Side-chain requirements of a minibinder against the thioesterase YigI

The target is the medium/long-chain acyl-CoA thioesterase YigI from Actinomycetota, and the sequence used may represent one domain of the protein. The site is a surface of β-strands with an adjoining loop, and the binder is a helical miniprotein of 71 residues.

Target sequence: MDRWLGDGGMPLLAAVGVTFERYGATEDPVTGWAEASWTPVPLAGNPHGLVQGGVHSVVLDAAMNFAVNAALPGRDRTQASLEMKTEWLRPARPGDALLVRGELVRAARQVAFAEGRVLSSDGTLLSRSTSTFLLHREQSATA

Starting binder sequence: GPDLEAMTLDEVFAYFHRLVRAGAPEAEVKRTLRMIAERGNQMVERYGTIDDESADALDAAFEAWARFVQQ

Here is the predicted structure of the unmutated complex.
């Protein structure tokens, strides 16, 4: 999990101004979360000087994926995202000081559901996502 | 194919398991699984949670999918 700190092992995230700072998890109840600071760079901008909507989706996907992996035991991991939805509520601008948070909503044996949020420094919700992750479990053969 | 959006969630689960048992084309099985995933995401969006019964049913469907693709 510590390899996810920083750019999440994904140079694209660093290139758009994301740094994963912290994560946490519990076993009972099962929880998982991840937080990043995000100061969008001009590369993330659209022609109108706002952060491009697709960049929010990339950032949110990474935060949700990290959050799910933080909650998984041992060598269990997310295998692939199957379904994702992003809602854009308010614009972000290059140079804004943003918080990105991913949270596990529910983990079953073969599937997990997560949500993610991008917040401005005053707590205003800018965008949100939900996603379904297929899971790889090292102990799937146990009865 | 059938109108999955008109089905209840229980009907979609039952249809999915029938496709898997019948050895239906993988694309049809996966299309139905994506509808199941979408229904799960809608629960998260609407309620912020997924109840235990729904989570068990979702897990059973995804486990059946995992076995289906390992053939």
């Amino acid at each position: 999990m510590d390899r996810w700190l920083g750019d999440g092992g994904m140079p694209l995230l660093a290139a758009v101004g994301v740094t994963f700072e912290r994560y946490g998890a519990t076993e009972d109840p099962v929880t998982g979360w991840a937080e990043a600071s995000w100061t969008p760079v001009p590369l993330a901008g659209n022609p109108h000087g706002l952060v491009q909507g697709g960049v929010h989706s990339v950032v949110l996907d990474a935060a949700m994926n990290f959050a799910v992996n933080a909650a998984l035991p041992g060598r269990d991991r997310t295998q692939a995202s199957l379904e994702m939805k992003t809602e854009w509520l308010r614009p972000a601008r290059p140079g804004d000081a943003l918080l990105v948070r991913g949270e596990l909503v529910r983990a079953a044996r073969q599937v997990a559901f997560a949500e993610g949020r991008v917040l401005s420094s005053d707590g205003t919700l800018l965008s949100r996502s939900t996603s379904t992750f297929l899971l790889h479990r090292e102990q799937s053969a146990t009865a | 194919g059938p109108d999955l959006e008109a089905m209840t969630l229980d009907e979609v689960f039952a249809y999915f398991h029938r496709l898997v048992r019948a050895g239906a084309p993988e694309a049809e099985v996966k299309r139905t699984l994506r509808m199941i995933a979408e229904r799960g995401n809608q629960m998260v969006e609407r309620y912020g949670t997924i109840d235990d019964e729904s989570a068990d049913a979702l897990d059973a469907a995804f486990e059946a999918w995992a076995r289906f693709v390992q053939q």

On the target, the site combines nonpolar side chains (L82, V105, V111, F113, L134), a polar stretch (T130 to T132), charged residues such as E83, K85 and R106, and the loop from A108 to Q110. The binder meets it with helices 2 and 3 and the loop between them. Every structure and binding outcome described here comes from computation, with no experimental measurement behind it. Each mutant is made from, and compared with, the current lead, which is initially the starting design.

(1) E45→L, in binder helix 2, is predicted to be damaging. The glutamate lies against target K85 and forms a salt bridge with it, despite the nearby negative charge of target E87. With leucine, the binder cannot be placed reliably on the target, which suggests that the charge pair is worth more than relief from that repulsion.

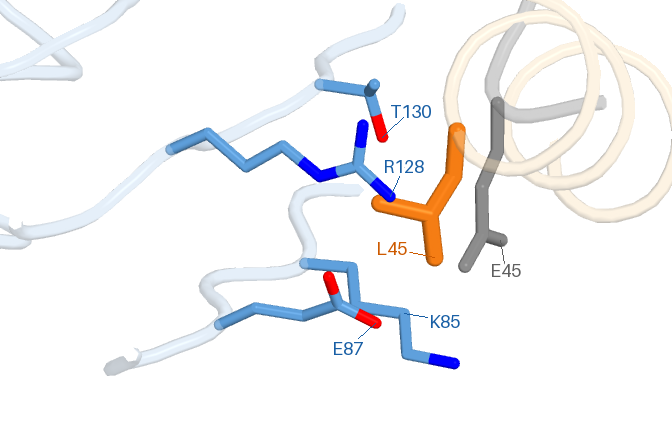
E45→L near target K85 and E87, with the old side chain in gray, the new one in orange and target residues in blue. Each close-up shows one of several predicted models, with close polar atoms joined by dashes; the description keeps to bonds found in a majority of the models.

(2) G40→D, also in helix 2, is expected to reduce affinity. The glycine only grazes target F113, and the aspartate mutant has no dependable docked model. A carboxylate probably fits poorly so close to an aromatic ring, whether through its size or its charge.

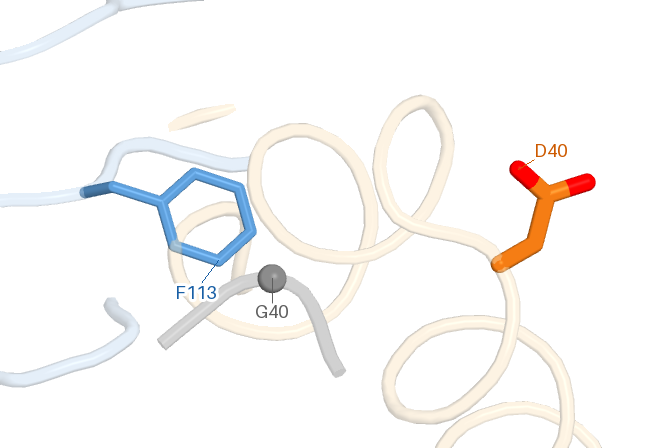
G40→D beside target F113, with the mutant overlaid on the lead's pose.

(3) The helix 2 replacement N41→D is predicted to be tolerated, ranking about level with the current lead. Asparagine rests on target T130 and S131 and hydrogen-bonds to T132. The similarly shaped aspartate keeps a bond to T132 and contacts target F113 instead, but brings its charge near target E83. Conserved shape and hydrogen bonding may explain the tolerance. The lead retains N41.

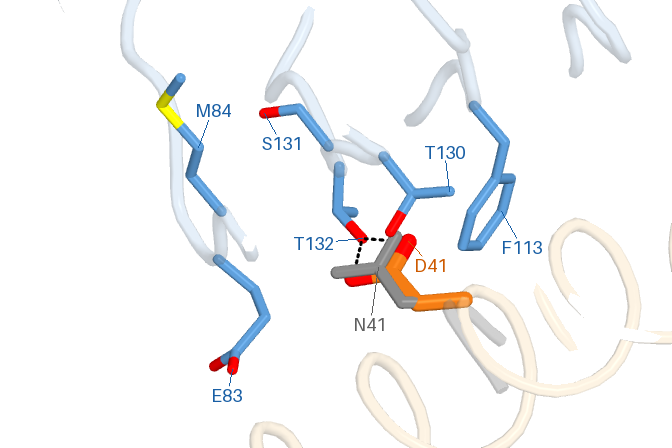
N41→D among target E83, F113 and T130 to T132.

(4) The G40→Y mutant ranks lower than the current lead. A large ring replaces the glycine at the edge of target F113, and the binding mode becomes uncertain. Since an aromatic and an acidic side chain both fare poorly here, lack of room is the simplest shared explanation.

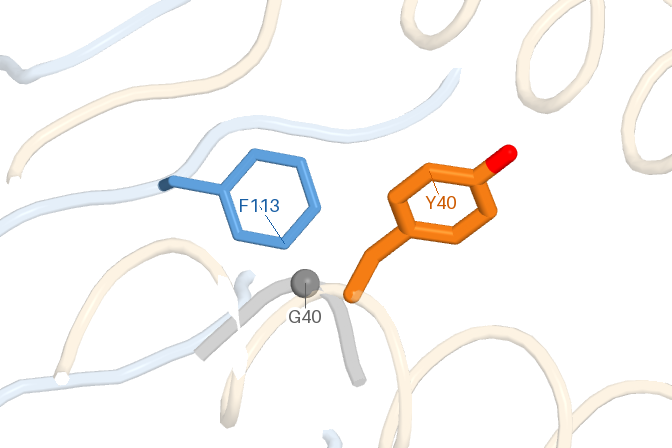
G40→Y next to target F113.

(5) Together, G40→L and N41→V in helix 2 are expected to hurt. Leucine adds bulk near target F113, while valine cannot make the side-chain hydrogen bond to target T132. No convincing complex is obtained, and either replacement could be responsible.

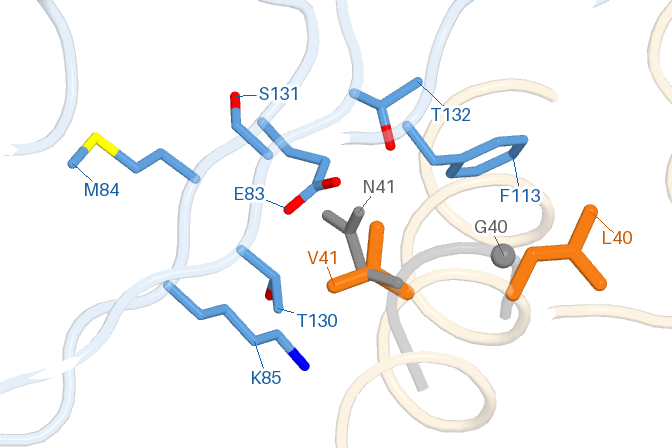
G40→L and N41→V with target F113, T132 and neighboring strand residues.

(6) With V44→L in helix 2, the design is predicted to bind more weakly. Valine nestles among target V105, F113 and T130, whereas the leucine mutant finds no well-defined position. Both side chains are nonpolar, so the longer reach or different branching of leucine is the likely difficulty.

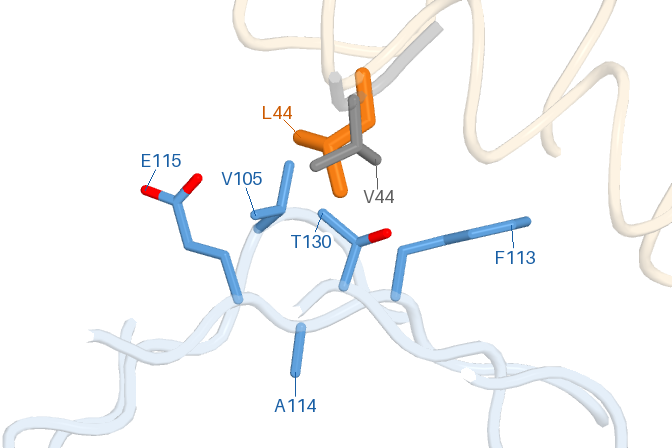
V44→L facing target V105, F113 and T130.

(7) K30→L, in helix 2, leaves the ranking essentially unchanged and is not carried forward. The lysine makes only marginal contact with target L82, and leucine makes no consistent contact with the target. The position appears peripheral to the interface.

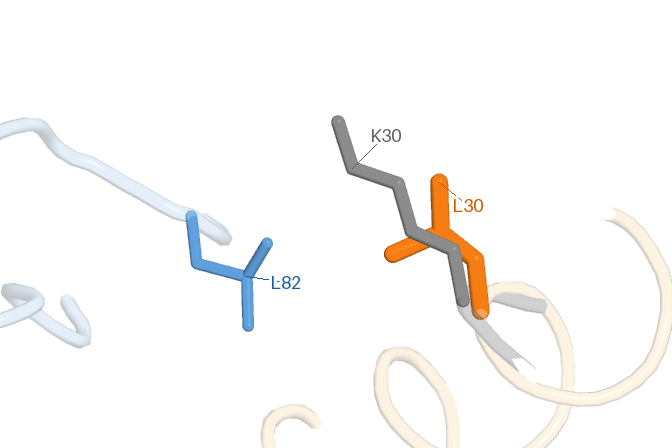
K30→L in the vicinity of target L82.

(8) In helix 3, D52→L is expected to reduce affinity. The aspartate forms a salt bridge with target R106, which a hydrocarbon side chain cannot reproduce. Losing this pair plausibly explains why the mutant is not docked with any certainty.

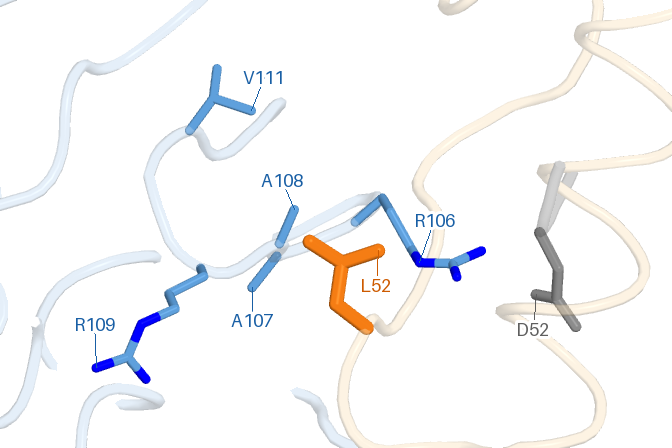
D52→L near target R106 to R109, superimposed on the lead's pose.

(9) E38→K, in helix 2, is predicted to be advantageous, and this mutant becomes the current lead. The glutamate scarcely reaches target E83, whereas lysine settles against it. Exchanging a like charge for an opposite one probably suits this acidic spot, although the model shows packing rather than a defined salt bridge.

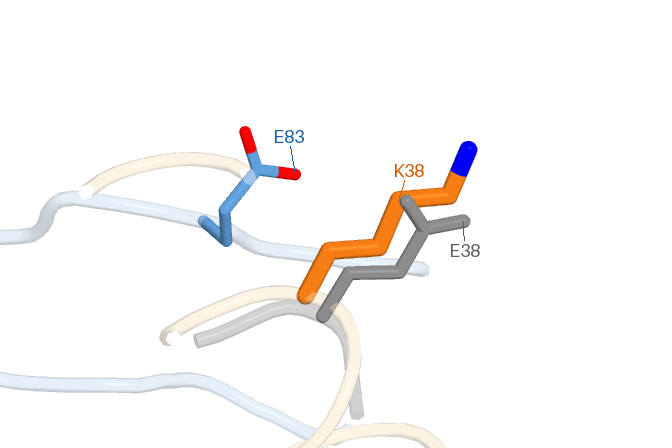
E38→K opposite target E83.

(10) N41→Y ranks far lower than the current lead, which now carries K38. In that lead, N41 hydrogen-bonds to the backbone of target E83 and T132 and to the T132 side chain, while lying against T130 and S131. Tyrosine is probably too large for this compact polar network, and the mutant yields no trustworthy complex.

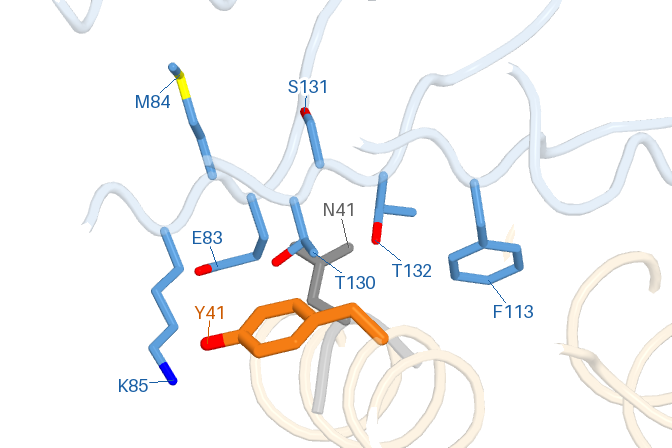
N41→Y amid target E83 to K85 and T130 to T132.

(11) The helix 3 mutant D52→Q is predicted to bind more weakly. Glutamine still reaches target R106, but through a neutral hydrogen bond in place of the salt bridge. This suggests that the negative charge itself matters, beyond the ability to make a polar contact.

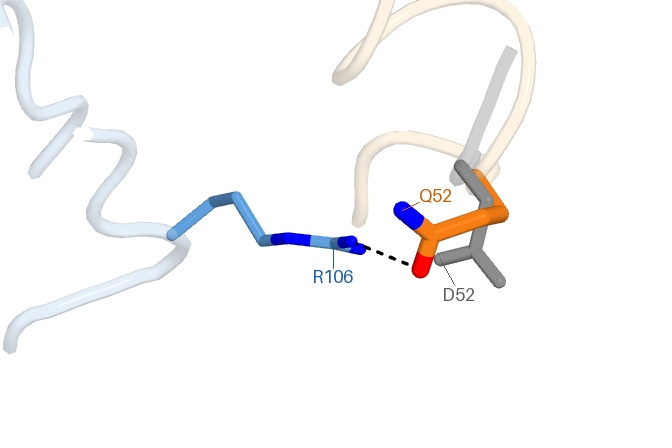
D52→Q alongside target R106.

(12) D52→L, now made in the K38 background, is predicted to be severely damaging. The charged partner of target R106 is again removed, and the binder's placement is again unresolved. The gain on helix 2 does not appear to make this helix 3 salt bridge dispensable.

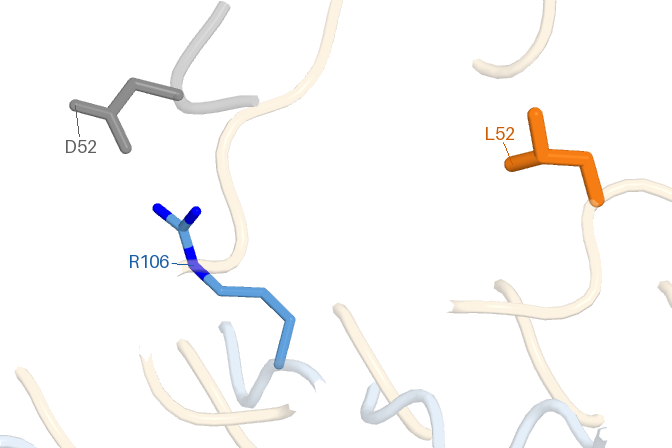
D52→L and target R106, with the mutant laid over the lead's pose.

(13) Combining R34→L in helix 2 with D59→M in helix 3 is expected to reduce affinity sharply. R34 only brushes target L82 and E83, but D59 sits against A108 and R109 in the target loop and hydrogen-bonds to the backbone of R109 and Q110. The mutant has no reliable bound structure. Loss of those bonds is the more obvious suspect, though neither replacement is tested alone.

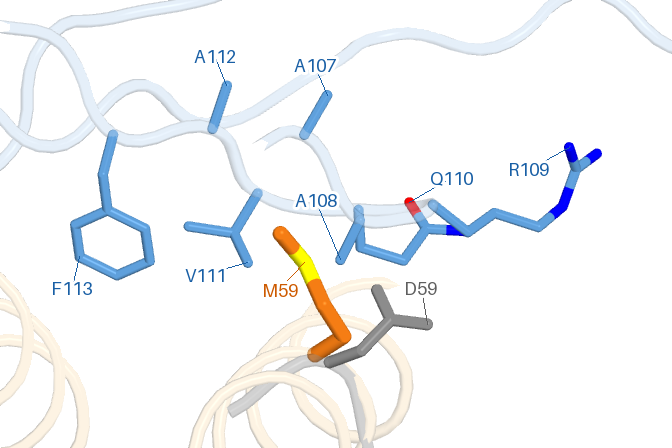
D59→M at the target loop A108 to Q110, overlaid on the lead's pose.

(14) The helix 2 pair L33→E and K38→R ranks far lower. In the current lead, L33 lightly touches target L82 and K38 rests on target E83, but the mutant's contacts cannot be assigned with confidence. Glutamate puts a charge at a nonpolar position, while arginine keeps the positive charge in a different shape. Their contributions cannot be separated.

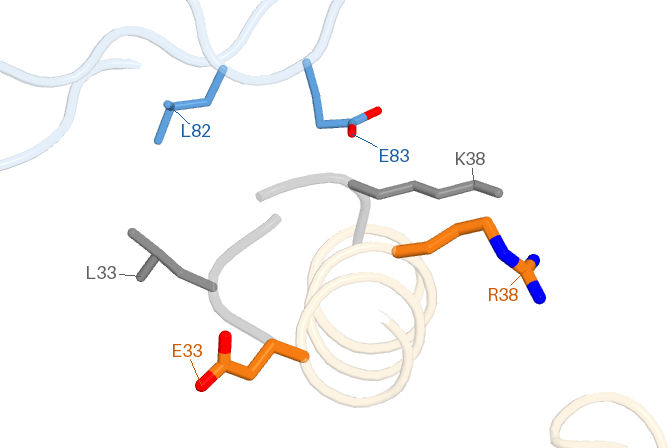
L33→E and K38→R near target L82 and E83, shown in the lead's pose.

(15) G40→M in helix 2, together with G48→D in the following loop, is expected to hurt greatly. The glycines make only glancing contact with target F113 and V105, respectively, and the mutant adopts no clear binding mode. Crowding at position 40 would agree with the earlier mutants, but losing a flexible loop glycine could also contribute.

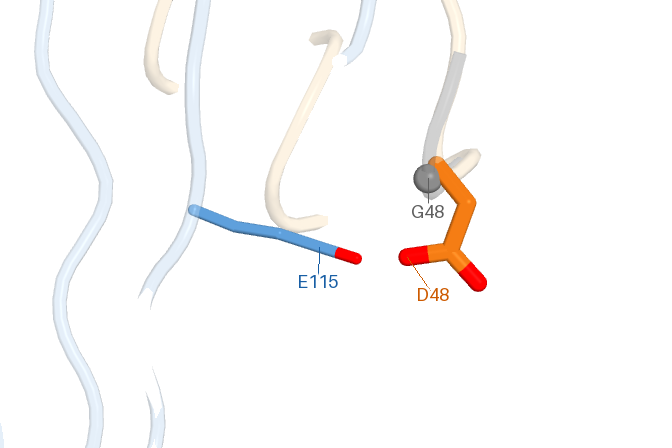
G48→D with target E115.

(16) With L58→I and A66→V in helix 3, the design is predicted to bind much more tightly and becomes the current lead. Isoleucine keeps the leucine's contact with target F113 and adds V111, while valine lies against target Q110, which alanine hardly reaches. Elsewhere, binder N41 gains contact with target E83 and a hydrogen bond to the S131 backbone, and binder D59 gains one to the backbone of target V111. The β-branched side chains may seat the whole binder better, but the credit belongs to the pair.

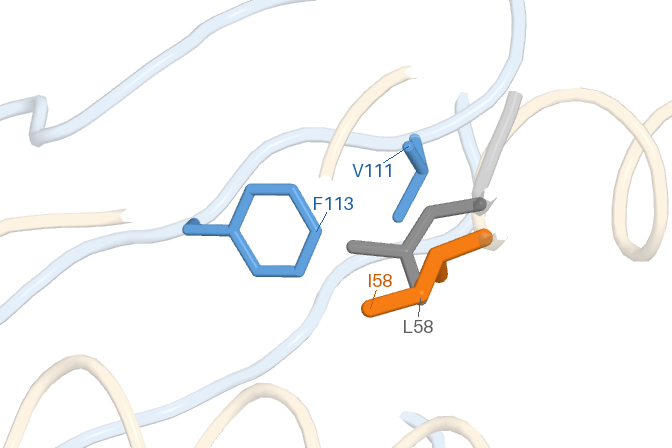
L58→I against target V111 and F113.

(17) I50→V, in the binder loop, is predicted to be tolerated, with no clear change in rank. Valine preserves the backbone hydrogen bond to target R106 and the contact with target F113, giving up only the packing against R106. That contact seems to contribute little, and the lead keeps I50.

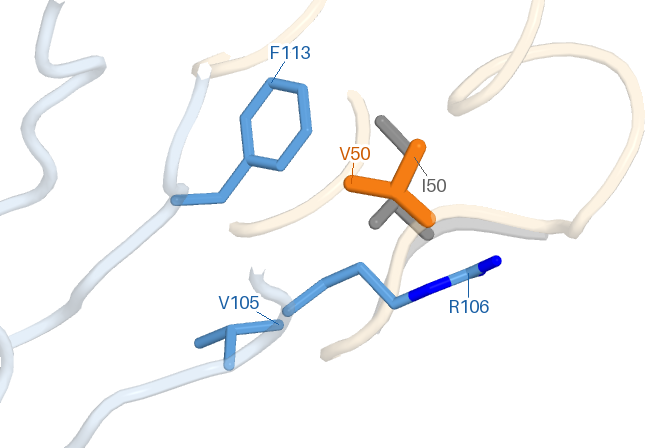
I50→V beside target V105, R106 and F113.

(18) A55→L, in helix 3, is expected to enhance affinity and is adopted into the lead. Alanine contacts only target R106, whereas leucine extends to A108 and F113 as well. The broader nonpolar coverage apparently outweighs losses elsewhere: binder N41 gives up its packing with target E83 and its bond to the S131 backbone, and binder I50 its packing with target R106.

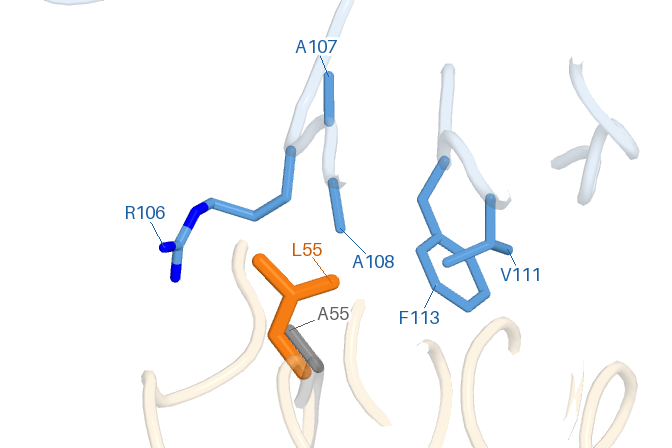
A55→L among target R106, A108, V111 and F113.

The best design of the series carries E38→K, A55→L, L58→I and A66→V. It ranks far higher than the starting design, and its interface is predicted with confidence.

Final binder sequence: GPDLEAMTLDEVFAYFHRLVRAGAPEAEVKRTLRMIAKRGNQMVERYGTIDDESLDAIDAAFEAWVRFVQQ

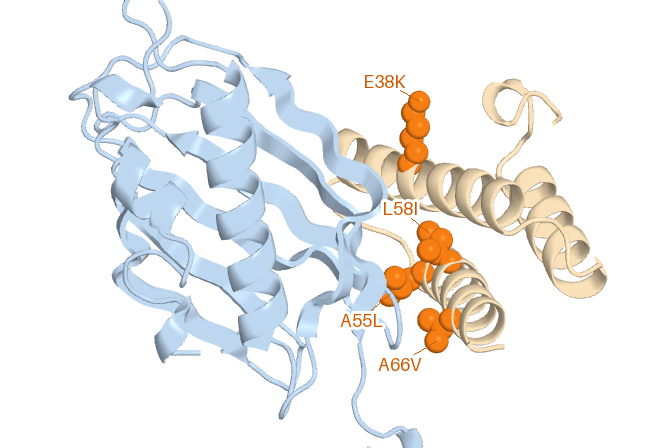
The final complex, with the target in pale blue, the binder in pale orange and side chains that differ from the start as orange spheres.

Overall, the predictions favor closely fitted nonpolar packing around target F113, supplied by binder V44, I50, L55 and I58. Size preferences are local: leucine is preferred to alanine at 55, valine is preferred to leucine at 44, and either isoleucine or valine serves at 50. Isoleucine at 58 and valine at 66 are favored as a pair. Binder F62 and W65 extend the modelled packing to target L134, although neither is varied.

Around this patch, the predictions favor complementary charges, with binder K38 facing target E83, E45 facing K85, and D52 facing R106. They also favor short hydrogen-bonding side chains, namely asparagine or aspartate at binder position 41 for target T132 and, less certainly, aspartate at 59 for the backbone of the target loop. They argue against adding a side chain at binder G40, placing a bulky ring at 41, or removing the negative charge at 45 or 52.